# Designing a nanobody against a SoxZ domain protein

The target is a sulphur oxidation protein SoxZ domain-containing protein from Burkholderiales bacterium RIFCSPHIGHO2_12_FULL_69_20.

Target sequence: MRTLIHGTDTLKRGVPGELRITLGHPMENGMRHDGYGNVVPRSIATRFECKLDGVLVLAADLYPAVAANPYIALWVRADGPGTLSFEWWGDWGFHHRETRAIQPT

Starting nanobody, numbered sequentially along the chain: QVQLVETGGGSVQAGDSLTLSCAASERIDSDYTVGWYRQVPGKEREPVAALRLDTGSTNYADSVEGRFTISRDNAKNTMYLRMSSLKPEDTAVYYCAAGRSDSPYNEYDYWGQGTQVTVSS

Folding the sequences together gives this model.
């Protein structure tokens, strides 16, 4: 899997902290033609969710205009240890979920 | 190593129905998506239908929605594509494929060798 997640190790208790998330995904928008003039079929990530201990922090819908390797910055406040989850859905059954244990200081 | 083998292809008339089968040599893990692709000579393979094994969720290409149904029989390690109201434009080699649901498009681990479907007007 090709997700990059930054910021989970530097959270401070009760203070909003920035998380930066990049999904490795080609985001093929369905409008490109190959070298033979054929349309390359659409295949994109369509939704992202971040949760802390099962409670939604941020959800985003993604669309064909979003470039390859979508990037999302979000802020989270955690008052103690917990688990972040990061989940993606997309065309043709694409689904990816990651978790990170956090220990705010 | 999972091997996928398609069967059920053939020649039919426009308006007919046809069911393709895809037999897997062993059980495919639930974190996989299985699907059908098709290819007309001189064009790239295009996705037709996909089924997430963990949820049963399905997706279809716009050109086949309402006419094609993907399904599976876990007891037989077999996936199906039921094709109805066939059109000459559906003529292609049909491939079944399986890959991890967390893999982007075109990174499927396993592909069948394909079965020809020809629809005459």

All structures and outcomes here are computed predictions, not laboratory measurements.

## The CDR3 loop

Q: Only variants predicted to improve binding are worth making. Does Y105W qualify?

A: It doesn't; predicted binding goes down. In the parent, meaning the best design so far, Tyr105 rests against the target's Ser43. With tryptophan, the binder cannot be placed reliably, so the larger ring may be hard to accommodate.

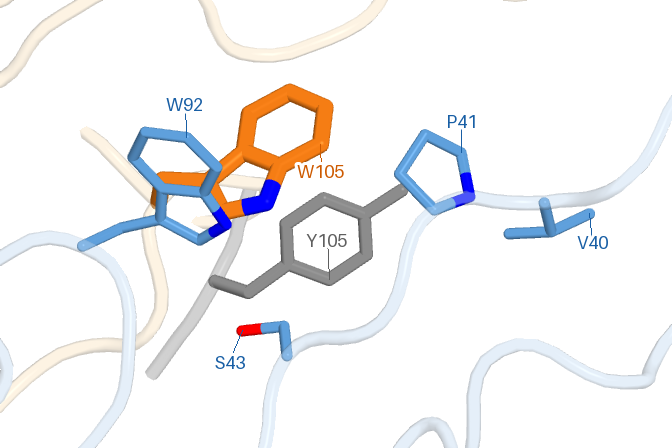
Y105W near target Val40, Pro41, Ser43 and Trp92, with the old side chain gray, the new one orange and target residues blue. In every panel, a dashed line is a polar contact in that particular model; only those that persist from model to model count as bonds in the text.

Q: Is the D102Y/Y105T variant predicted to bind more strongly?

A: No, it appears to bind far more weakly. The parent's Asp102 hydrogen-bonds backbone to backbone with target His95 and lies against His96, while Tyr105 meets target Ser43. The variant has no dependable modelled arrangement, and neither change can be blamed individually.

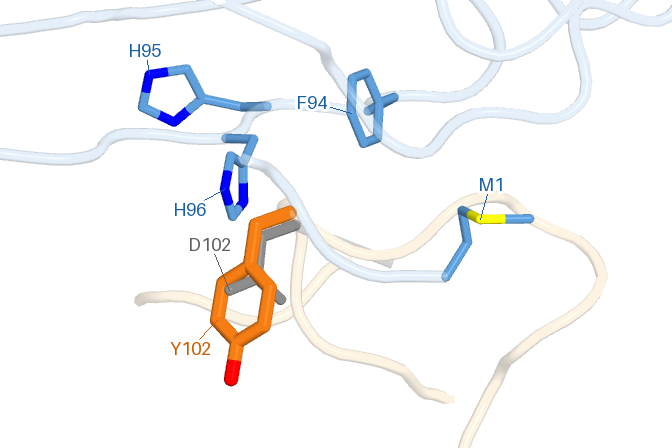
D102Y beside target Met1, Phe94, His95 and His96.

Q: Is this binder improved by Y105D?

A: It appears not; predicted binding hardly changes. Asp105 gives up the tyrosine's contact with target Ser43 and only grazes Pro26. Its neighbours may compensate, since binder Asn106 now hydrogen-bonds to Ser43 and binder Pro104 reaches target Met1. The parent keeps its tyrosine.

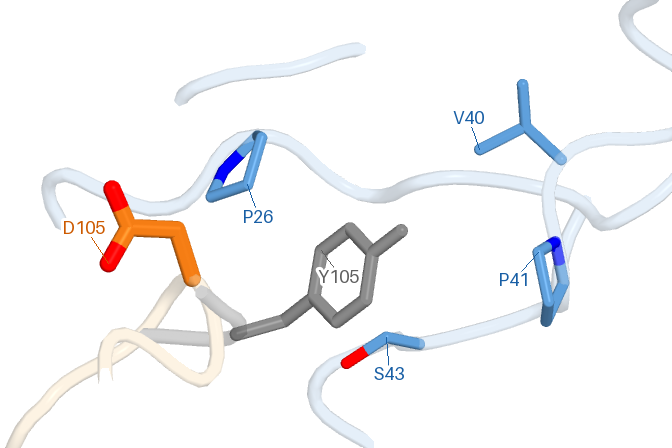
Y105D with target Pro26, Val40, Pro41 and Ser43.

Q: Would you expect S101R/Y105F to destabilise the complex?

A: Yes, it is likely much less stable. Binder Ser101 normally pairs its backbone with target His95. This variant puts a long, charged side chain there and removes the hydroxyl from the ring that meets target Ser43. Its position on the target is uncertain, and the two effects cannot be separated.

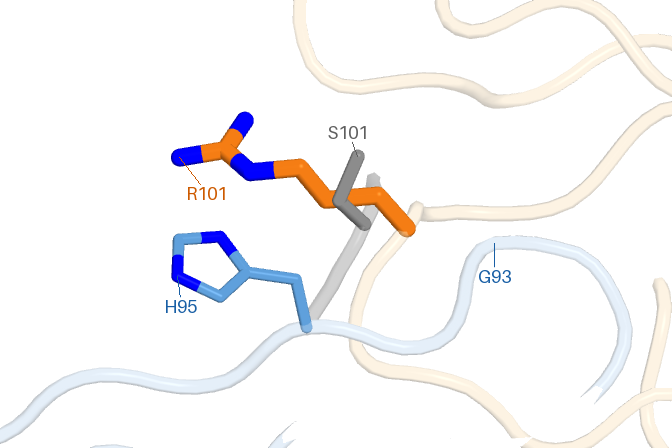
S101R next to target Gly93 and His95.

## CDR1 and CDR2 around target Gly93

Q: Tell me whether T33M affects how the binder binds.

A: It seems to: predicted binding weakens sharply. Thr33, in CDR1, hydrogen-bonds to the backbone of target Gly93. Methionine is longer and lacks a hydroxyl, and no trustworthy complex emerges. A short polar side chain probably suits this exposed stretch of backbone.

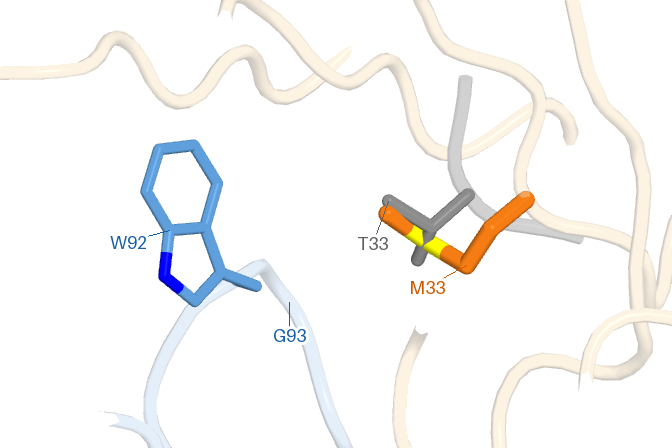
T33M beside target Trp92 and Gly93.

Q: Judge R52N/D102Q: does predicted binding drop?

A: Yes, it drops. In the parent, CDR2's Arg52 lies against target Gly93 and His95, and Asp102 meets His95 and His96. The variant shortens one side chain, lengthens the other and neutralises both. With no reliable structure, the cause stays open.

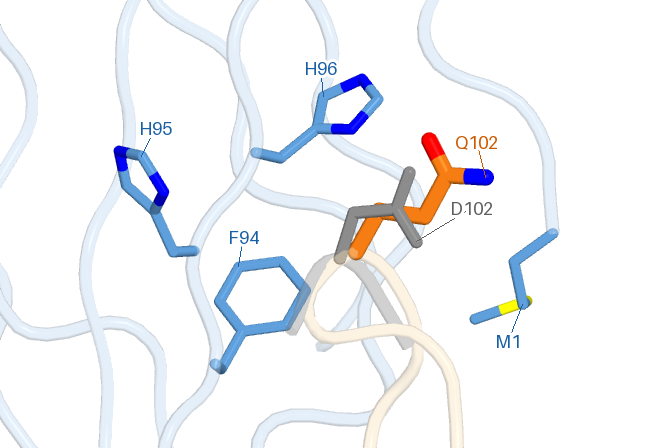
D102Q among target Met1, Phe94, His95 and His96.

Q: Does R52V qualify as a predicted improvement?

A: It doesn't; binding is expected to go down. The modelled complex is too uncertain to show new contacts, but valine plausibly lacks the reach that lets arginine cover target Gly93 and His95.

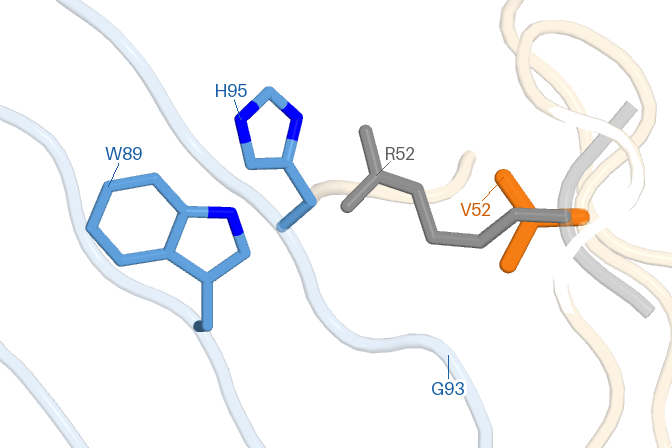
R52V near target Trp89, Gly93 and His95.

Q: Is the R52T variant predicted to bind more strongly?

A: No, it appears to bind much more weakly, again without a clear placement. Threonine is about valine's size but polar, so a hydroxyl is evidently no substitute. Arginine's length, its charge or both seem to matter over target Gly93 and His95.

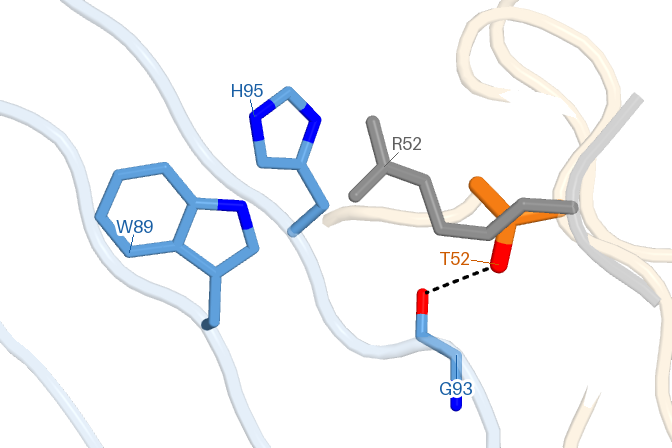
R52T with target Trp89, Gly93 and His95.

## CDR3 and CDR1 along target Trp92 to His96

Q: Is this binder improved by D102S?

A: It appears so; predicted binding rises. Ser102 keeps aspartate's backbone pairing with target His95 and its contact with His96, and binder Glu107 gains a contact with target Met1. A smaller, uncharged side chain may let the loop settle more comfortably. D102S is carried forward.

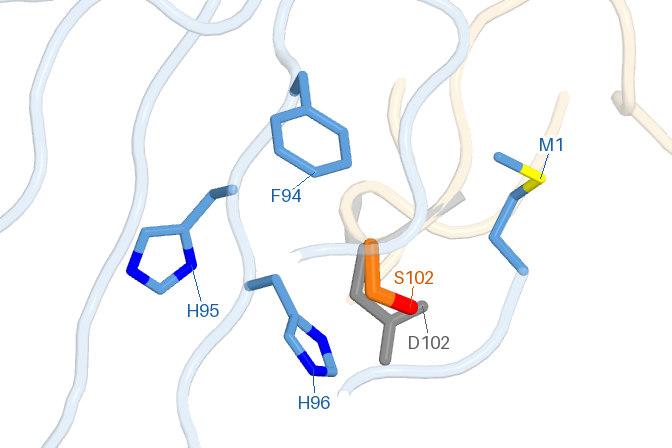
D102S beside target Met1, Phe94, His95 and His96.

Q: Would you expect T33R/Y105F to destabilise the complex?

A: Yes, it is likely destabilised. Arg33 lies against target Gly93, but its hydrogen bond shifts to the backbone of Trp92. Phe105 retains this parent's contact with Trp92 and loses Ser43.

Elsewhere, hydrogen bonds from binder Gly42 to target Asn38 and from binder Arg52 to target His95 disappear, as does binder Glu107's contact with target Met1. These scattered losses suggest a shift of the binder, which either change could cause.

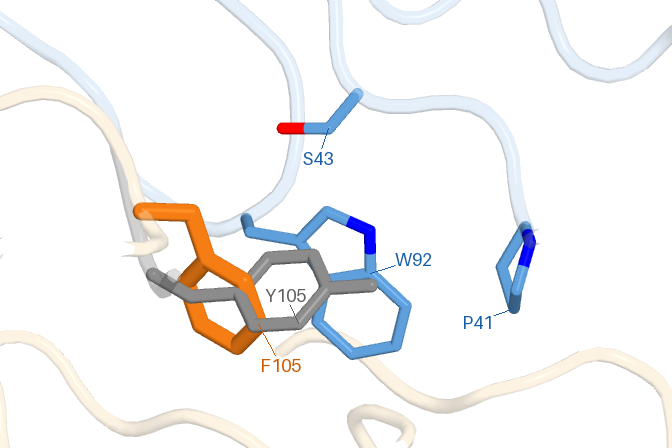
Y105F near target Pro41, Ser43 and Trp92.

Q: Tell me whether S103V affects how the binder binds.

A: It seems to: predicted binding improves. Serine and valine both only brush target Phe94, so the contacts don't explain the gain. Valine's branched side chain may favor an extended backbone beside the segment that pairs with target His95. S103V joins the parent.

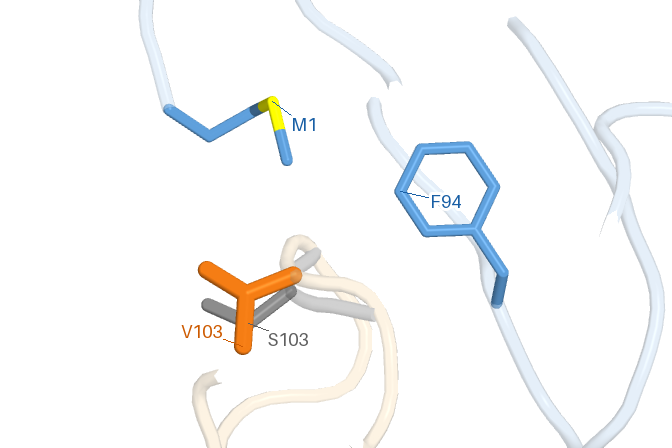
S103V with target Met1 and Phe94.

Q: Judge Y105H: does predicted binding drop?

A: Yes, it drops steeply. Like tyrosine, His105 rests against target Trp92, and it now hydrogen-bonds to Ser43. Binder Glu46 also gains a contact with target Pro41. None of this accounts for the loss, which shows that an added hydrogen bond need not improve a design.

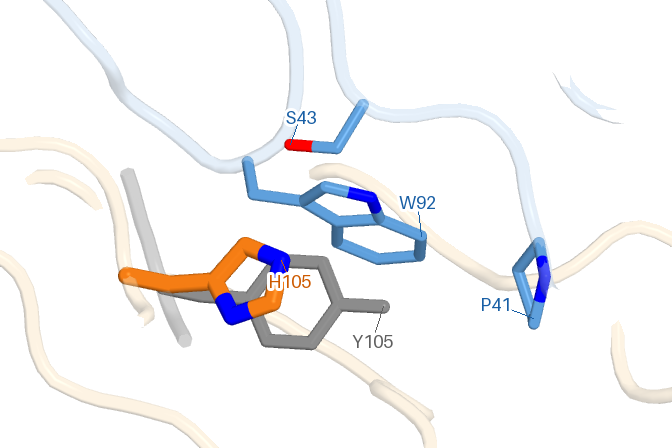
Y105H among target Pro41, Ser43 and Trp92.

Q: Does S102K make the cut for better predicted binding?

A: It doesn't; binding is expected to fall. Lys102 preserves serine's backbone pairing with target His95 and its contact with His96. Binder Thr33 sits more snugly on target Gly93, but binder Glu107 loses target Met1. Since serine outperforms both aspartate and lysine, this spot probably prefers something small and neutral.

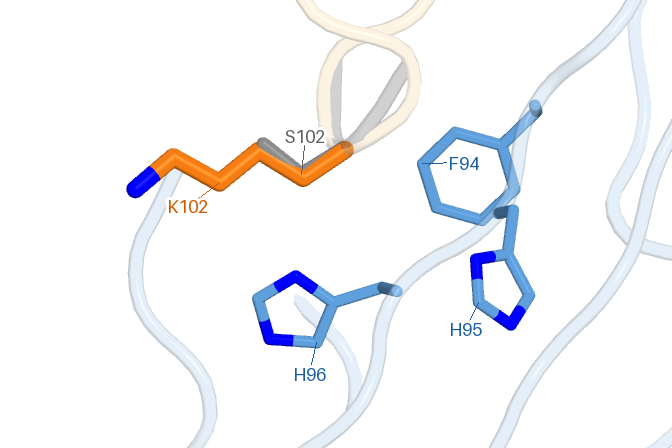
S102K beside target Phe94, His95 and His96.

Q: Is the S101E variant predicted to bind more strongly?

A: No, it appears to bind far more weakly. Ser101 pairs its backbone with target His95, whereas the glutamate variant finds no convincing position. Backbone pairing brings the chains close together, perhaps leaving little room for a larger side chain.

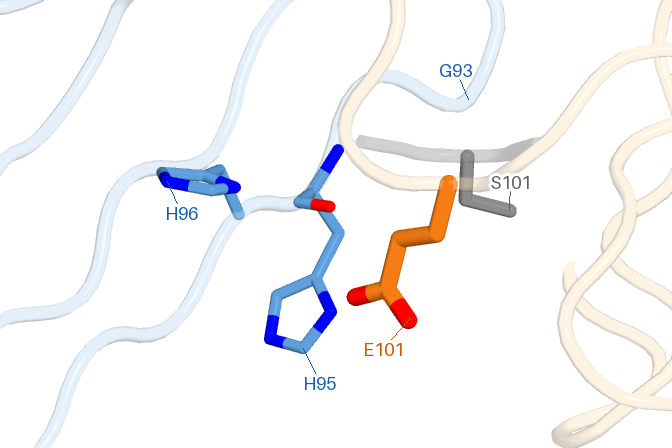
S101E laid onto the earlier design's pose, near target Gly93, His95 and His96.

## CDR2 at target Trp92, and CDR3 from Pro26 to His95

Q: Is this binder improved by N59E/P104T?

A: It appears so; predicted binding strengthens. In CDR2, Asn59 lies against target Trp92 and hydrogen-bonds to the backbone of Gly93. Glu59 keeps the Trp92 contact, bonds to that residue's backbone instead, and also touches target Asp91 despite their shared negative charge.

In CDR3, Thr104 keeps proline's contacts with target His25 and Pro26 while trading Phe94 for Met1. Binder Tyr105 loses target Ser43. Glutamate's reach or a loop freed from proline might help, but neither change is tested alone. Both are carried forward.

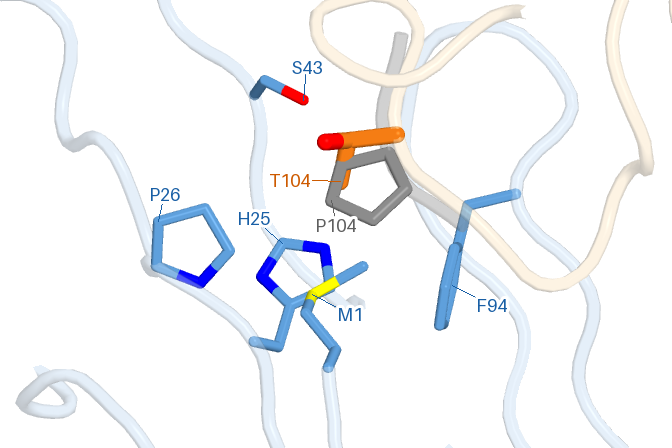
P104T with target Met1, His25, Pro26, Ser43 and Phe94.

Q: Would you expect T104H to destabilise the complex?

A: Yes, it is likely destabilised. His104 stays against target His25 and Pro26, leaves Met1, and touches and hydrogen-bonds to Ser43. Binder Glu44 gains a salt bridge to target Arg32, binder Glu46 meets target Pro41, and binder Glu107 bonds to the backbone of target Met1. These gains leave the decline unexplained, though the bulkier ring may strain the loop.

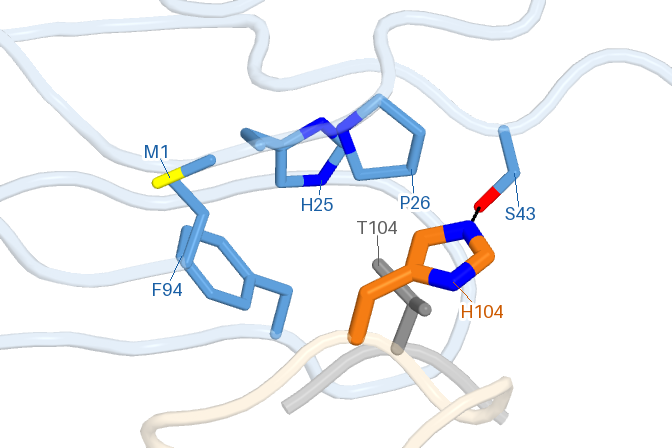
T104H near target Met1, His25, Pro26, Ser43 and Phe94.

Q: Tell me whether T104V affects how the binder binds.

A: It doesn't appear to; predicted binding is about level. Val104 holds on to target His25 and Pro26 but loses Met1. Valine resembles threonine in shape, so compact size seems to matter more than the hydroxyl. The parent keeps threonine.

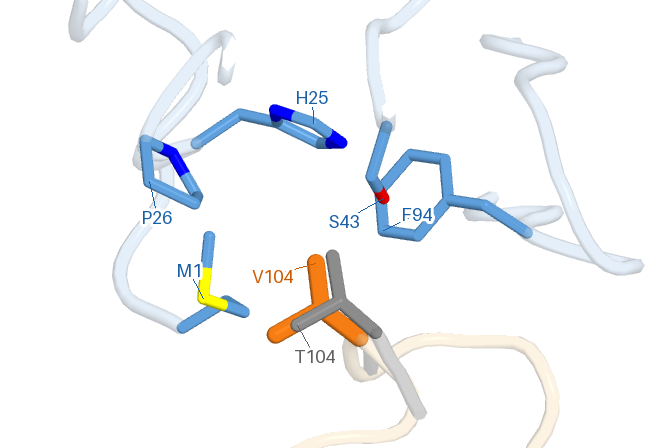
T104V among target Met1, His25, Pro26, Ser43 and Phe94.

Q: Judge S101V: does predicted binding drop?

A: Yes, it drops heavily. Val101 keeps the backbone pairing with target His95 and adds contact with that residue, but binder Thr33 loses its hydrogen bond to target Gly93. As with glutamate, extra bulk or the loss of serine's hydroxyl may upset this closely fitted region.

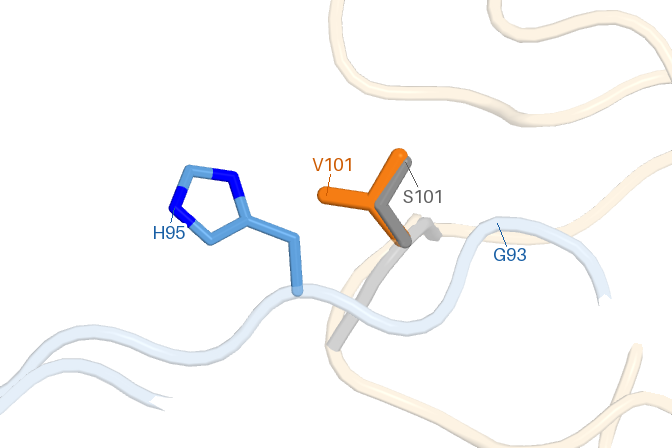
S101V next to target Gly93 and His95.

## The whole interface

The best design carries N59E/D102S/S103V/P104T. It is predicted to bind far better than the starting nanobody, and its interface is modelled with confidence.

Final sequence: QVQLVETGGGSVQAGDSLTLSCAASERIDSDYTVGWYRQVPGKEREPVAALRLDTGSTEYADSVEGRFTISRDNAKNTMYLRMSSLKPEDTAVYYCAAGRSSVTYNEYDYWGQGTQVTVSS

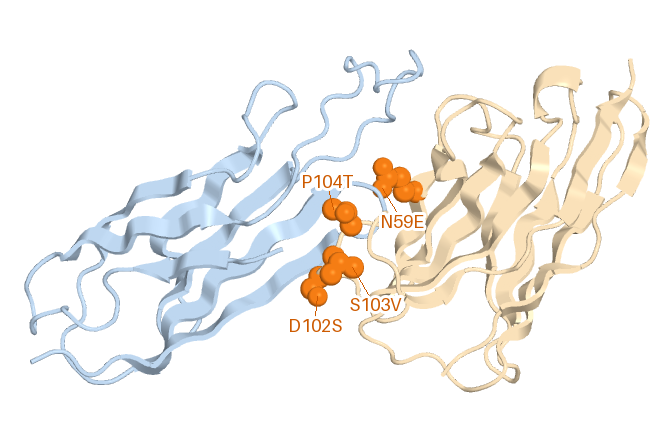
The final complex, with the target pale blue, the binder pale orange and side chains that differ from the start as orange spheres.

The predictions favor a binder that follows the target from Trp92 to His96. Binder positions 101 and 102 pair with the backbone of target His95, and serine does best at each among the residues tried. Around target Gly93, the predictions favor the short hydrogen-bonding Thr33 and the long Arg52.

Target Trp92 is a hub, touched by binder Pro47, Ala50, Glu59 and Tyr105, with binder Glu59 and Tyr108 bonding to its backbone. Glu59 has support only in combination with Thr104. In the framework, Gly42 bonds to target Asn38.

Further along CDR3, the predictions favor valine over serine at 103, and a compact threonine or valine at 104 against target His25 and Pro26. Tyrosine remains at 105, although aspartate is comparable in the starting design.

They argue against methionine at 33, short replacements at 52, larger side chains at 101, charge at 102, histidine at 104, and histidine or tryptophan at 105. Preserving the fit along the target's backbone appears more valuable than collecting extra contacts.